The target is a YopX protein domain-containing protein from unclassified Ignavibacteria, and the chain shown may be one domain of it. The binder is a minibinder of 67 residues.

Target sequence: MSTADTKGPFTSIWGTKNNELFLQAKYIESRFGGVWKKEELCPFWMYEITGTNSNNVFSCGDFGIIKHFNGIDWLTFDGLTQKSLYGIYTIYNKIFAVGDRIILIGTNY
Starting binder sequence: MINFDAISIIPSGPSAAAAFDKARDAIEEVLRENGVDPDDVEVEFLRVEPASNPSPYDYPARFSFRR

Predicted complex (target, then binder):
């Protein structure tokens, strides 16, 4: 039975080659070593979660919110825009979030 | 520390297809300017907001990525 098949409604899932998973629902949930954990409460809709590795994961959603996991803690970026963000992509030290007639470009120095 | 910049992407043109193409080109140019090959990232339109027309069914142009 697939782990994703036993979860309730979710908007996005992302994982690493080592079967580490992050699932975006009302909570962001992680799955490491076969164990699910509720990581971060998202009181508004979040539409996509993605990363480069399990220490660098991003999620985006309504009100222009971006959330970032650095391997230890989740940080919320707000105040960037009030427009919803529906897609997020990251490579190297760059982050791109797109949504309602907008693109955000993040650089992690 | 992560710093974000924002760019407005306005789909416009004589047709929905032209508006989609222009907006896609703008997003792809942002990707190229930042060292990302647009062929590695598919830009997806969910809908296009009609120019200058208010409507209760006027969906904002929504962009996403497909991998």
């Amino acid at each position: 039975m697939s782990t994703a098949d036993t979860k309730g409604p979710f908007t996005s899932i992302w994982g690493t080659k080592n079967n580490e998973l992050f699932l975006q629902a009302k909570y962001i949930e992680s799955r490491f070593g076969g164990v699910w954990k509720k990581e971060e409460l998202c009181p508004f809709w979040m539409y996509e979660i993605t990363g480069t590795n399990s220490n660098n994961v991003f999620s985006c959603g309504d009100f222009g919110i971006i959330k970032h996991f650095n391997g230890i803690d989740w940080l919320t970026f707000d105040g960037l825009t009030q427009k919803s963000l529906y897609g997020i992509y990251t490579i190297y030290n760059k982050i791109f979030a797109v949504g309602d007639r907008i693109i955000l470009i993040g650089t992690n120095y | 520390m992560i710093n974000f910049d924002a760019i407005s992407i306005i789909p416009s043109g004589p047709s929905a297809a032209a508006a989609f193409d222009k907006a896609r080109d703008a997003i792809e140019e942002v990707l190229r300017e930042n060292g990302v090959d647009p062929d590695d990232v598919e830009v997806e339109f969910l809908r296009v907001e009609p120019a200058s027309n208010p409507s209760p069914y006027d969906y904002p142009a929504r962009f996403s990525f497909r991998r």

The starting design lays its first strand along the target strand that runs from Ile102 to Tyr109. Backbone hydrogen bonds join binder Met1, Asn3, Asp5, Ile7 and Ile9 to target Tyr109, Thr107, Ile105, Ile103 and Arg101. Between them, binder Ile2 and Phe4 point into a largely nonpolar patch that includes target Phe77 and Ile95. The binder's first helix covers target Ile103, Ile105 and Phe96. Its third strand brings Phe63 to target Val98, Gly99 and Arg101, and Phe65 to the stretch from Gly87 to Tyr89, with Phe96 and Val98. At the binder's end, Arg67 forms a salt bridge with target Glu48. No binding measurement enters this account: structures and effects alike are computed. Each mutant is compared with the best design so far, which at the outset is the starting design.

The first mutant carries p.Ile2Gln + p.Val41Leu + p.Leu46Tyr. Its entry lists the predicted effect on binding as unfavorable. In strand 1, Ile2 touches target Phe58, His68, Phe77, Ile95, Gly106 and Asn108; Gln2 gains hydrogen bonds to His68 and Asn108 but keeps packing only against Phe77 and Asn108. In the loops, Leu41 still rests on target Tyr89, while Tyr46 loses Leu46's contact with Tyr86. A polar side chain probably suits the nonpolar part of this patch less well, though the three substitutions are not separated. The starting design remains the best so far.

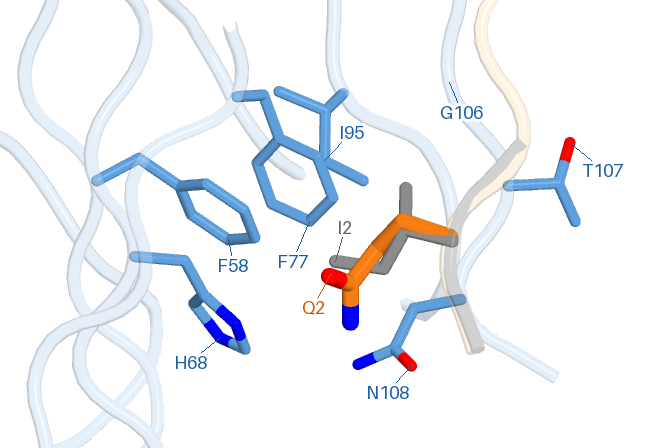
Close-up of p.Ile2Gln, with the old side chain in gray, the new one in orange and target residues, including Phe58, His68, Phe77 and Asn108, in blue. Only one of the repeated predictions is pictured each time, with dashes for its possible hydrogen bonds; a bond that most other predictions lack is treated as absent in the text.

The next mutant combines p.Asp5Lys + p.Val36Arg + p.Phe65Tyr. Due to these substitutions, the interaction is predicted to be severely undermined. The model cannot place this mutant on the target with confidence, so there are no new contacts to interpret. In the best design so far, Asp5 pairs through its backbone with target Ile105, Val36 sits in a loop against Phe96, and Phe65 in strand 3 covers Gly87, Ile88, Tyr89, Phe96 and Val98. Two of the changes put a positive charge on the binder and the third adds a hydroxyl to a buried ring; any of them could contribute. None is carried forward.

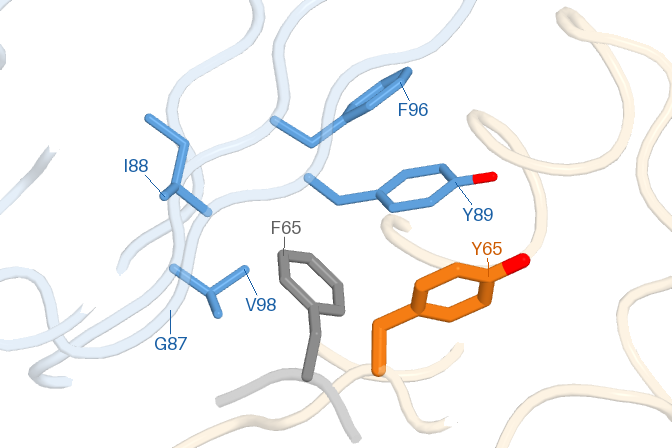
Close-up of p.Phe65Tyr, with the variant laid onto the earlier design's pose, near target Gly87, Ile88, Tyr89, Phe96 and Val98.

Two neighbors in the strand 1 patch change in p.Ile2Phe + p.Phe4Ala. Together they seem to diminish the predicted affinity. Phe2 keeps target Phe77, Ile95 and Gly106 but loses Phe58, His68 and Asn108. Phe4 packs on Ile66, Phe77, Leu80, Ile95, Ile105 and Gly106, whereas Ala4 only grazes Leu80, Ile105 and Gly106. A new salt bridge between binder Arg62 and target Asp100 does not make up the difference. The likeliest reason is the nonpolar surface lost when a large ring becomes a methyl group, but the pair was modelled together. The starting design stays in place.

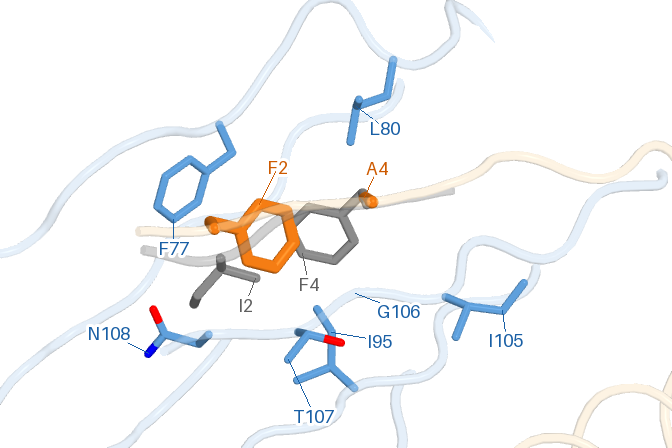
Close-up of p.Ile2Phe and p.Phe4Ala beside target Phe77, Leu80, Ile95, Ile105 and Gly106.

Further along the same strand and into the loop after it come p.Ala6Gly + p.Ile7Val + p.Ile9Thr. The variant is thought to leave this binder about as able to bind the target, by prediction. The contacts nonetheless rearrange. Gly6 now pairs with target Ile105 and Ser8 with Ile103, places held before by Asp5 and Ile7, which suggests that the strand has slipped by one residue. Val7 packs on Ile102 and Leu104, and Thr9 retains only slight contact with Arg101, without Ile9's backbone hydrogen bond. New backbone pairing may offset the lost packing. With no gain, the substitutions are set aside.

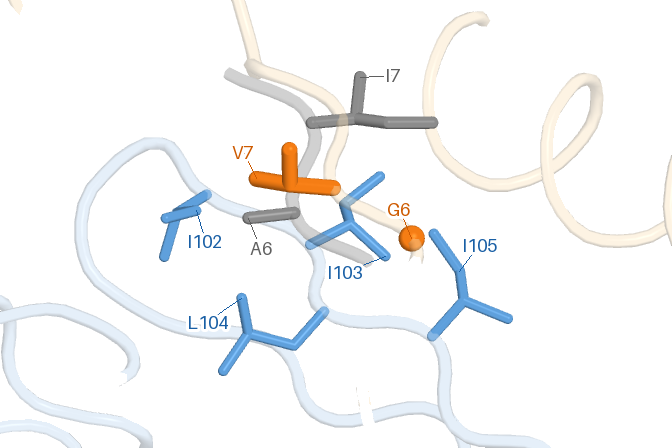
Close-up of p.Ala6Gly and p.Ile7Val beside target Ile102, Ile103, Leu104 and Ile105.

One helix position and two loop positions change in p.Val30Ile + p.Val41Ile + p.Asp58Asn. Where they are made, this binder's predicted affinity climbs. Ile30, in helix 1, packs on target Ile103 and Ile105 just as Val30 does, and Ile41 stays against Tyr89. Asn58 forms a hydrogen bond to target Arg101, where Asp58 has no lasting contact. Elsewhere, Ala61 loses its backbone hydrogen bond with Arg101. The slightly larger isoleucines may fill nonpolar space better, but the gain belongs to the set, not to any one member. All three are carried forward in the new best design so far.

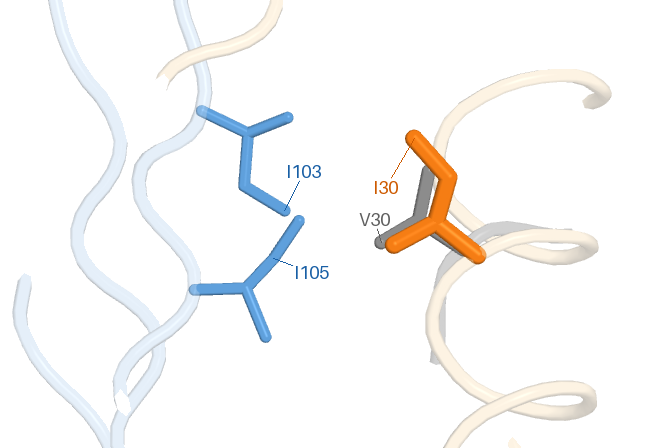
Close-up of p.Val30Ile beside target Ile103 and Ile105.

On that background, p.Asn3Glu + p.Arg47Pro is tried. The entry lists its predicted effect on binding as favorable. Glu3, in strand 1, keeps the backbone pairing with target Thr107 and adds packing against Tyr109, which Asn3 lacks. Position 47, in a loop, has no lasting target contact before or after. Ala61 regains its backbone hydrogen bond with Arg101, while Ile2 loses contact with Ile95. The longer side chain at position 3 may help by covering Tyr109, though a contribution from Pro47 cannot be excluded. Both substitutions join the best design so far.

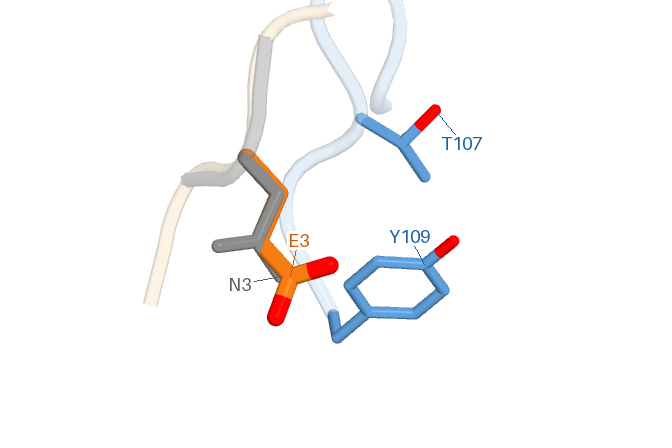
Close-up of p.Asn3Glu beside target Thr107 and Tyr109.

The next mutant pairs p.Phe4Trp + p.Leu46Ala. Due to these substitutions, the interaction is predicted to be undermined. Trp4 keeps every target contact of Phe4 and adds Leu104, so the contacts in the patch do not explain the loss. In the loop, Ala46 no longer reaches target Tyr86, against which Leu46 packs, and Asn58 gives up its hydrogen bond to Arg101. The smaller nonpolar side chain at position 46 is a plausible contributor, not an isolated cause. The best design so far is unchanged.

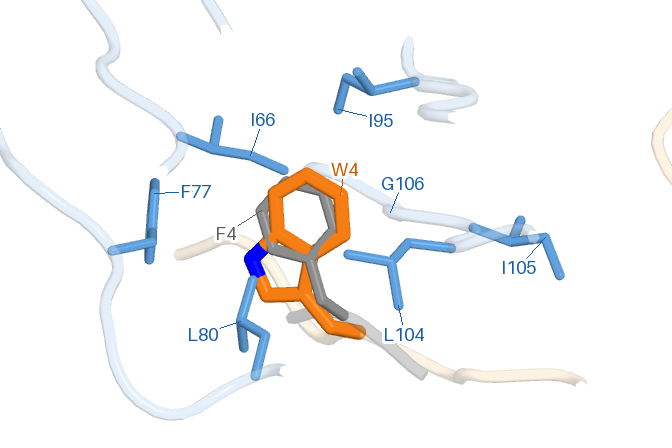
Close-up of p.Phe4Trp beside target Ile66, Phe77, Leu80, Ile95, Leu104, Ile105 and Gly106.

Three positions outside the strands change in p.Leu46Arg + p.Pro60Tyr + p.Arg67His. This combination seems to diminish the predicted affinity greatly. Arg46 loses the packing on target Tyr86, and Tyr60 moves from slight contact with Arg101 to packing on Asp100. Arg67 had a salt bridge with Glu48 and hydrogen bonds to Thr50 and the backbone of Ile88; His67 keeps a hydrogen bond to Glu48 and packs on Tyr89. Asn58 also loses Arg101. A charged side chain may serve Tyr86 less well than leucine, but the causes remain mixed. Nothing is carried forward.

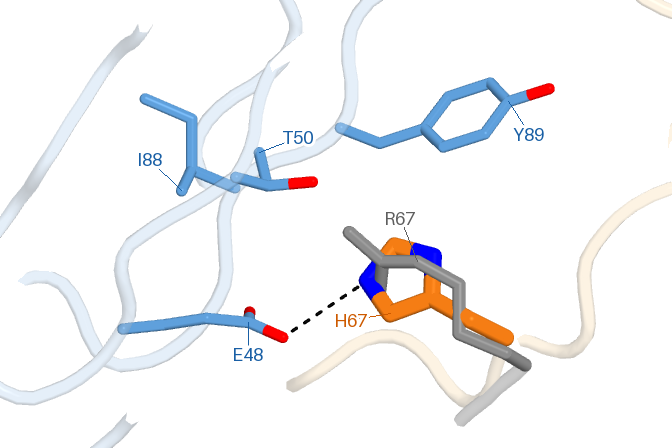
Close-up of p.Arg67His beside target Glu48, Thr50, Ile88 and Tyr89.

Two loop residues near target Arg101 change in p.Ile9Ala + p.Tyr59Trp. The variant is thought to leave this binder far less able to bind the target, again by prediction. Ile9 had a backbone hydrogen bond with Arg101 and packed on Ile103; Ala9 keeps only a slight touch on Arg101. Residue 59 hardly meets Arg101 in either form. Nearby, Ala61 loses its backbone bond to Arg101 and Arg62 its hydrogen bond to Tyr86. Reduced nonpolar contact at position 9 may contribute, although Thr9 was tolerated when the strand slipped. The best design so far stands.

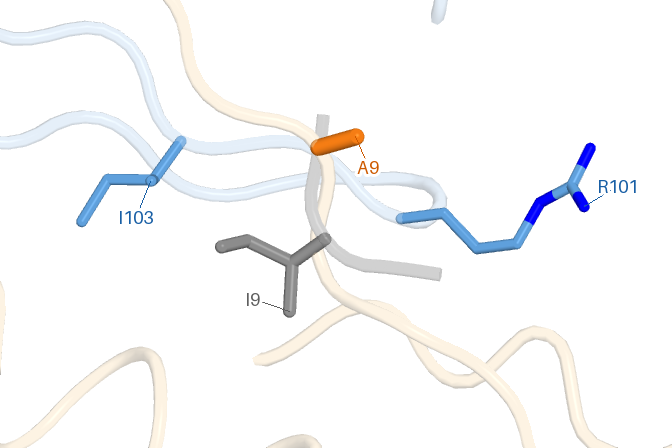
Close-up of p.Ile9Ala beside target Arg101 and Ile103.

The next combination is p.Asp5Leu + p.Ile9Lys + p.Gly35Tyr. Where it is made, this binder's predicted affinity slips a long way. Leu5 retains the backbone pairing with target Ile105, so that contact does not account for the result. Lys9 loses both the backbone bond to Arg101 and the packing on Ile103, and Tyr35, in a loop, finds no lasting contact in place of Gly35's slight touch on Tyr92. A positive charge near Arg101 is a likely disadvantage, but its share is unknown. The substitutions are dropped.

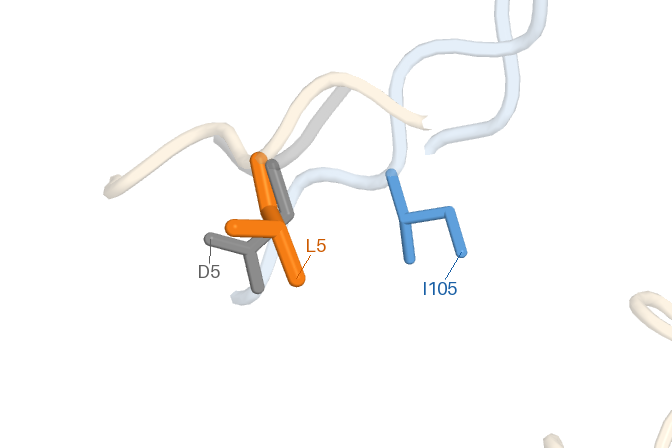
Close-up of p.Asp5Leu beside target Ile105.

At the start of strand 1 and in the loop before strand 3, p.Met1Leu + p.Ala61Met is tested. The entry lists its predicted effect on binding as null, or close to it. Leu1 keeps the backbone hydrogen bond with target Tyr109, and Met61 keeps the one with Arg101. Ile9 gains packing on Ile102 and Arg101, while Ile10 loses Arg101 and Phe63 loses Gly99. Both substitutions exchange one nonpolar side chain for another, which may be why little changes. The best design so far is kept.

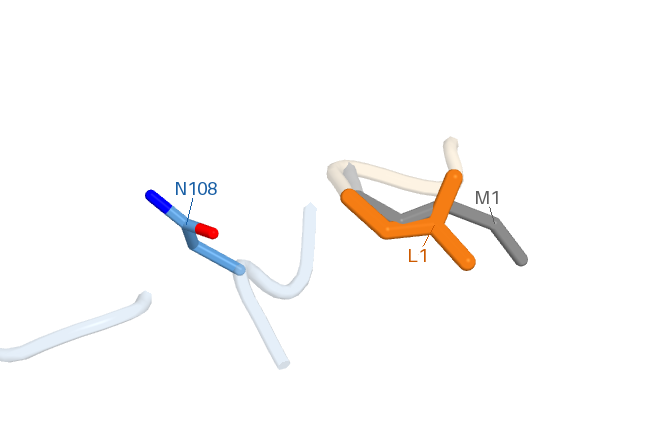
Close-up of p.Met1Leu beside target Asn108.

Strand 3 and the loop before it change in p.Pro60Glu + p.Phe63Tyr + p.Phe65Leu. Due to these substitutions, the interaction is predicted to be severely undermined. Glu60 gains a salt bridge with target Arg101 but lies close to Asp100, a like charge. Tyr63 keeps Val98 yet loses Gly99, Arg101 and its backbone bond to Gly99. Leu65 holds Tyr89, Phe96 and Val98 and gains a backbone hydrogen bond to Tyr89, but loses Gly87 and Ile88. Loss of an aromatic ring at position 65 may matter, though the three effects are not separated. The earlier residues remain.

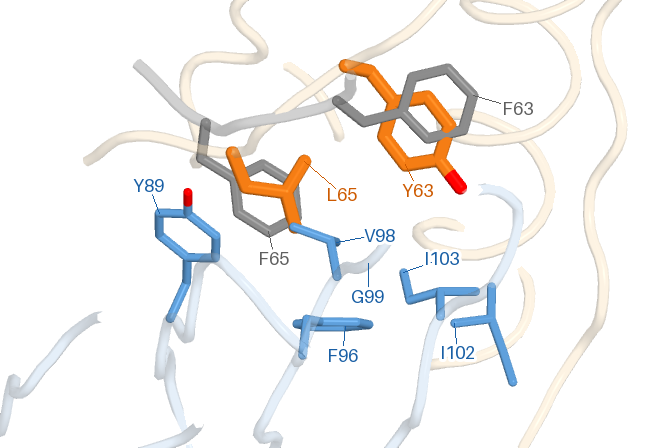
Close-up of p.Phe63Tyr and p.Phe65Leu, with the old binder laid onto the new pose, near target Tyr89, Phe96, Val98 and Gly99.

Larger nonpolar side chains enter strand 1 and helix 1 in p.Ala6Val + p.Ile27Trp. They seem to diminish the predicted affinity greatly. Val6 extends Ala6's contact with target Leu104 to Leu80 and Ile102, and Trp27 turns Ile27's slight touch on Ile103 into packing. Yet Ile30 loses Ile103, Leu46 loses Tyr86 and Ile10 loses Arg101. The added bulk may disturb neighboring contacts, but which substitution does so is unresolved. Neither is carried forward.

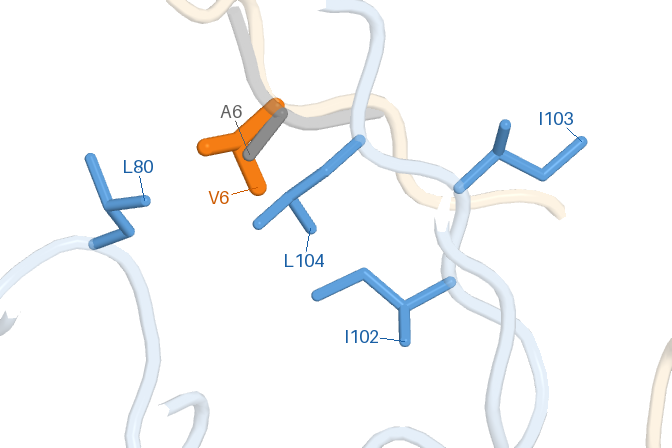
Close-up of p.Ala6Val beside target Leu80, Ile102, Ile103 and Leu104.

Three separate parts of the interface change in p.Glu3Asp + p.Asn34Ile + p.Ser64Arg. The variant is thought to leave this binder far less able to bind the target, as modelled. Asp3 keeps the backbone pairing with target Thr107 but loses Tyr109. Ile34, in helix 1, packs on Phe96 and Ile105 but gives up Asn34's hydrogen bond to Lys94. Arg64, in strand 3, loses Ser64's hydrogen bond to the backbone of Tyr86 and only brushes Val98. The loss of polar partners is a reasonable explanation, without singling out a position. The best design so far is retained.

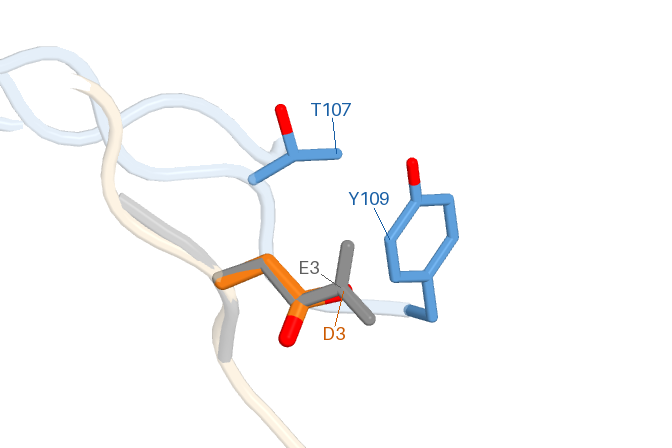
Close-up of p.Glu3Asp beside target Thr107 and Tyr109.

Next come p.Ala61Gly + p.Phe63Leu, in and just before strand 3. Where they are made, this binder's predicted affinity slips sharply. Gly61 loses the backbone hydrogen bond with target Arg101. Leu63 still packs on Val98 and Gly99 but no longer on Arg101, and its backbone bond to Gly99 is gone. Arg62 and Leu46 also lose their contacts with Tyr86, by hydrogen bond and packing respectively. Leucine's lack of an aromatic ring may weaken the hold on this edge, though Gly61 could contribute too. Both substitutions are discarded.

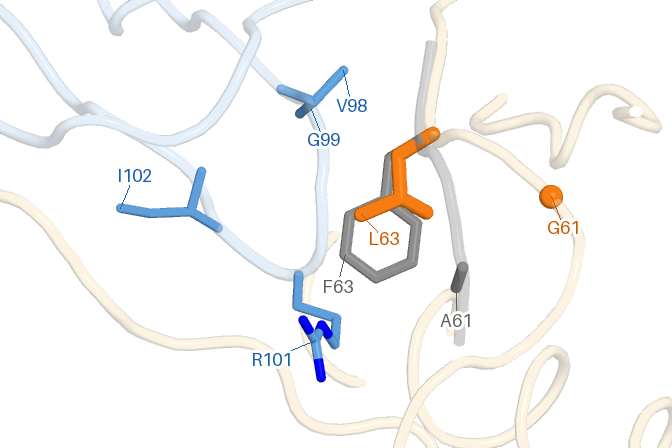
Close-up of p.Ala61Gly and p.Phe63Leu beside target Val98, Gly99, Arg101 and Ile102.

Another combination is p.Asp5Asn + p.Asp40Gly + p.Phe63Arg. The entry lists its predicted effect on binding as strongly unfavorable. The mutant has no reliably modelled placement, so its new contacts remain unknown. Before the change, Asp5 pairs with target Ile105, Asp40 lies in a loop with slight contact to Tyr89, and Phe63 covers Val98, Gly99 and Arg101. Arg63 would bring a positive charge toward Arg101, a probable handicap, but the other two substitutions may also take part. The best design so far does not change.

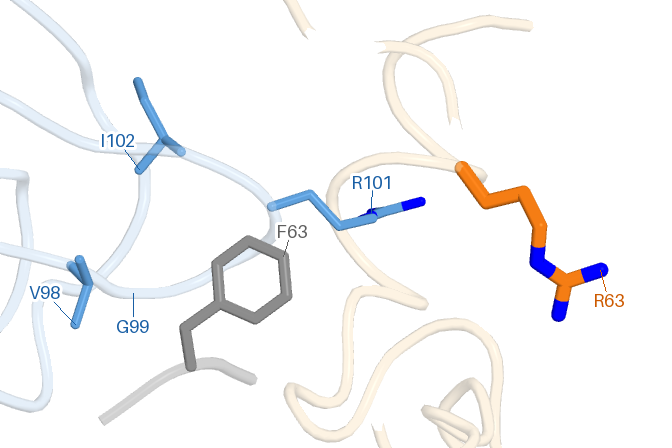
Close-up of p.Phe63Arg, with the variant laid onto the earlier design's pose, near target Val98, Gly99, Arg101 and Ile102.

The last mutant carries p.Pro60Glu + p.Arg67His. Due to these substitutions, the interaction is predicted to be essentially undisturbed. Glu60 again bridges to target Arg101 while lying close to Asp100. His67 keeps hydrogen bonds to Glu48 and the backbone of Ile88, loses Thr50 and gains packing on Tyr89. Attraction and repulsion at position 60 may roughly cancel, as may the gains and losses at position 67. Neither substitution is adopted.

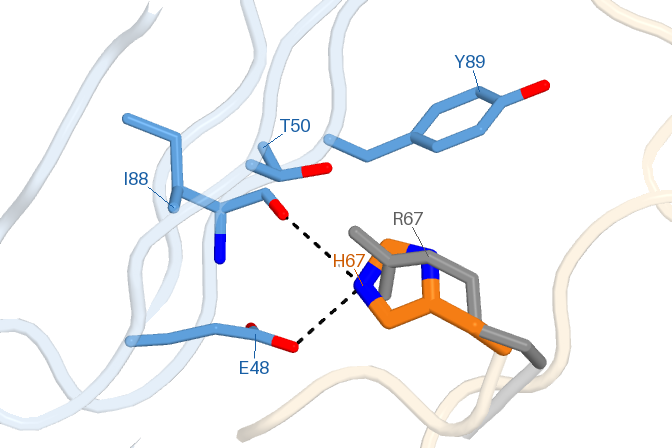
Close-up of p.Arg67His beside target Glu48, Thr50, Ile88 and Tyr89.

The overall best is therefore the starting design with p.Asn3Glu + p.Val30Ile + p.Val41Ile + p.Arg47Pro + p.Asp58Asn. It is predicted to bind far better than the start, and its interface is modelled with confidence.

Final binder sequence: MIEFDAISIIPSGPSAAAAFDKARDAIEEILRENGVDPDDIEVEFLPVEPASNPSPYNYPARFSFRR

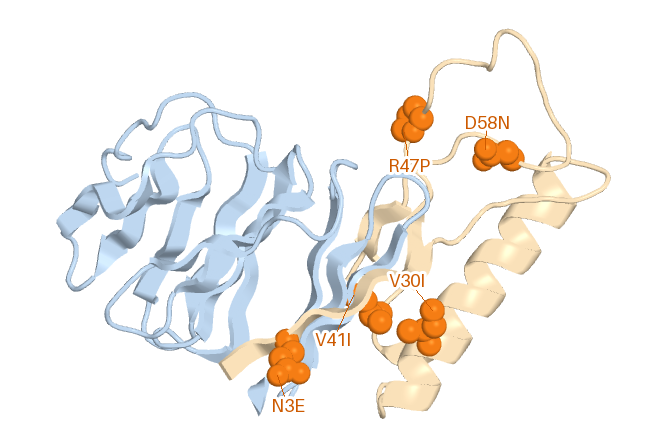
The whole final complex, with the target in pale blue, the binder in pale orange and the side chains that differ from the start as orange spheres.

What this target wants, as far as the predictions show, is a binder strand paired along Arg101 to Tyr109, with nonpolar side chains filling the patch beside it. They favor isoleucine at binder position 2 over glutamine or phenylalanine, and phenylalanine at position 4 over alanine or tryptophan, although every one of those alternatives was tested in company. Glutamate at position 3 adds cover for target Tyr109, and isoleucine at positions 30 and 41 suits the nonpolar surfaces there; each arrived in a favorable set, so its own share is unknown.

The second anchor is strand 3. Phenylalanine is favored at positions 63 and 65: tyrosine and leucine at either, and arginine at 63, appear only in mutants predicted to be far weaker. Nearby, Ser64 and Asn34 offer polar partners to Tyr86 and Lys94, and Leu46 offers a nonpolar one to Tyr86; their replacements also fared poorly, always in combination. Aspartate at position 5 is best left alone, since lysine, leucine and asparagine all accompany large losses that the contacts do not fully explain.

Other places are more forgiving. Leucine at position 1 and methionine at 61 are tolerated together, as are glutamate at 60 and histidine at 67. Position 9 is less clear: threonine passes when the strand slips, whereas alanine and lysine occur in much weaker mutants. The predictions therefore advise against adding positive charge near Arg101, trimming the large nonpolar residues, or assuming that more bulk or more contacts will mean tighter binding.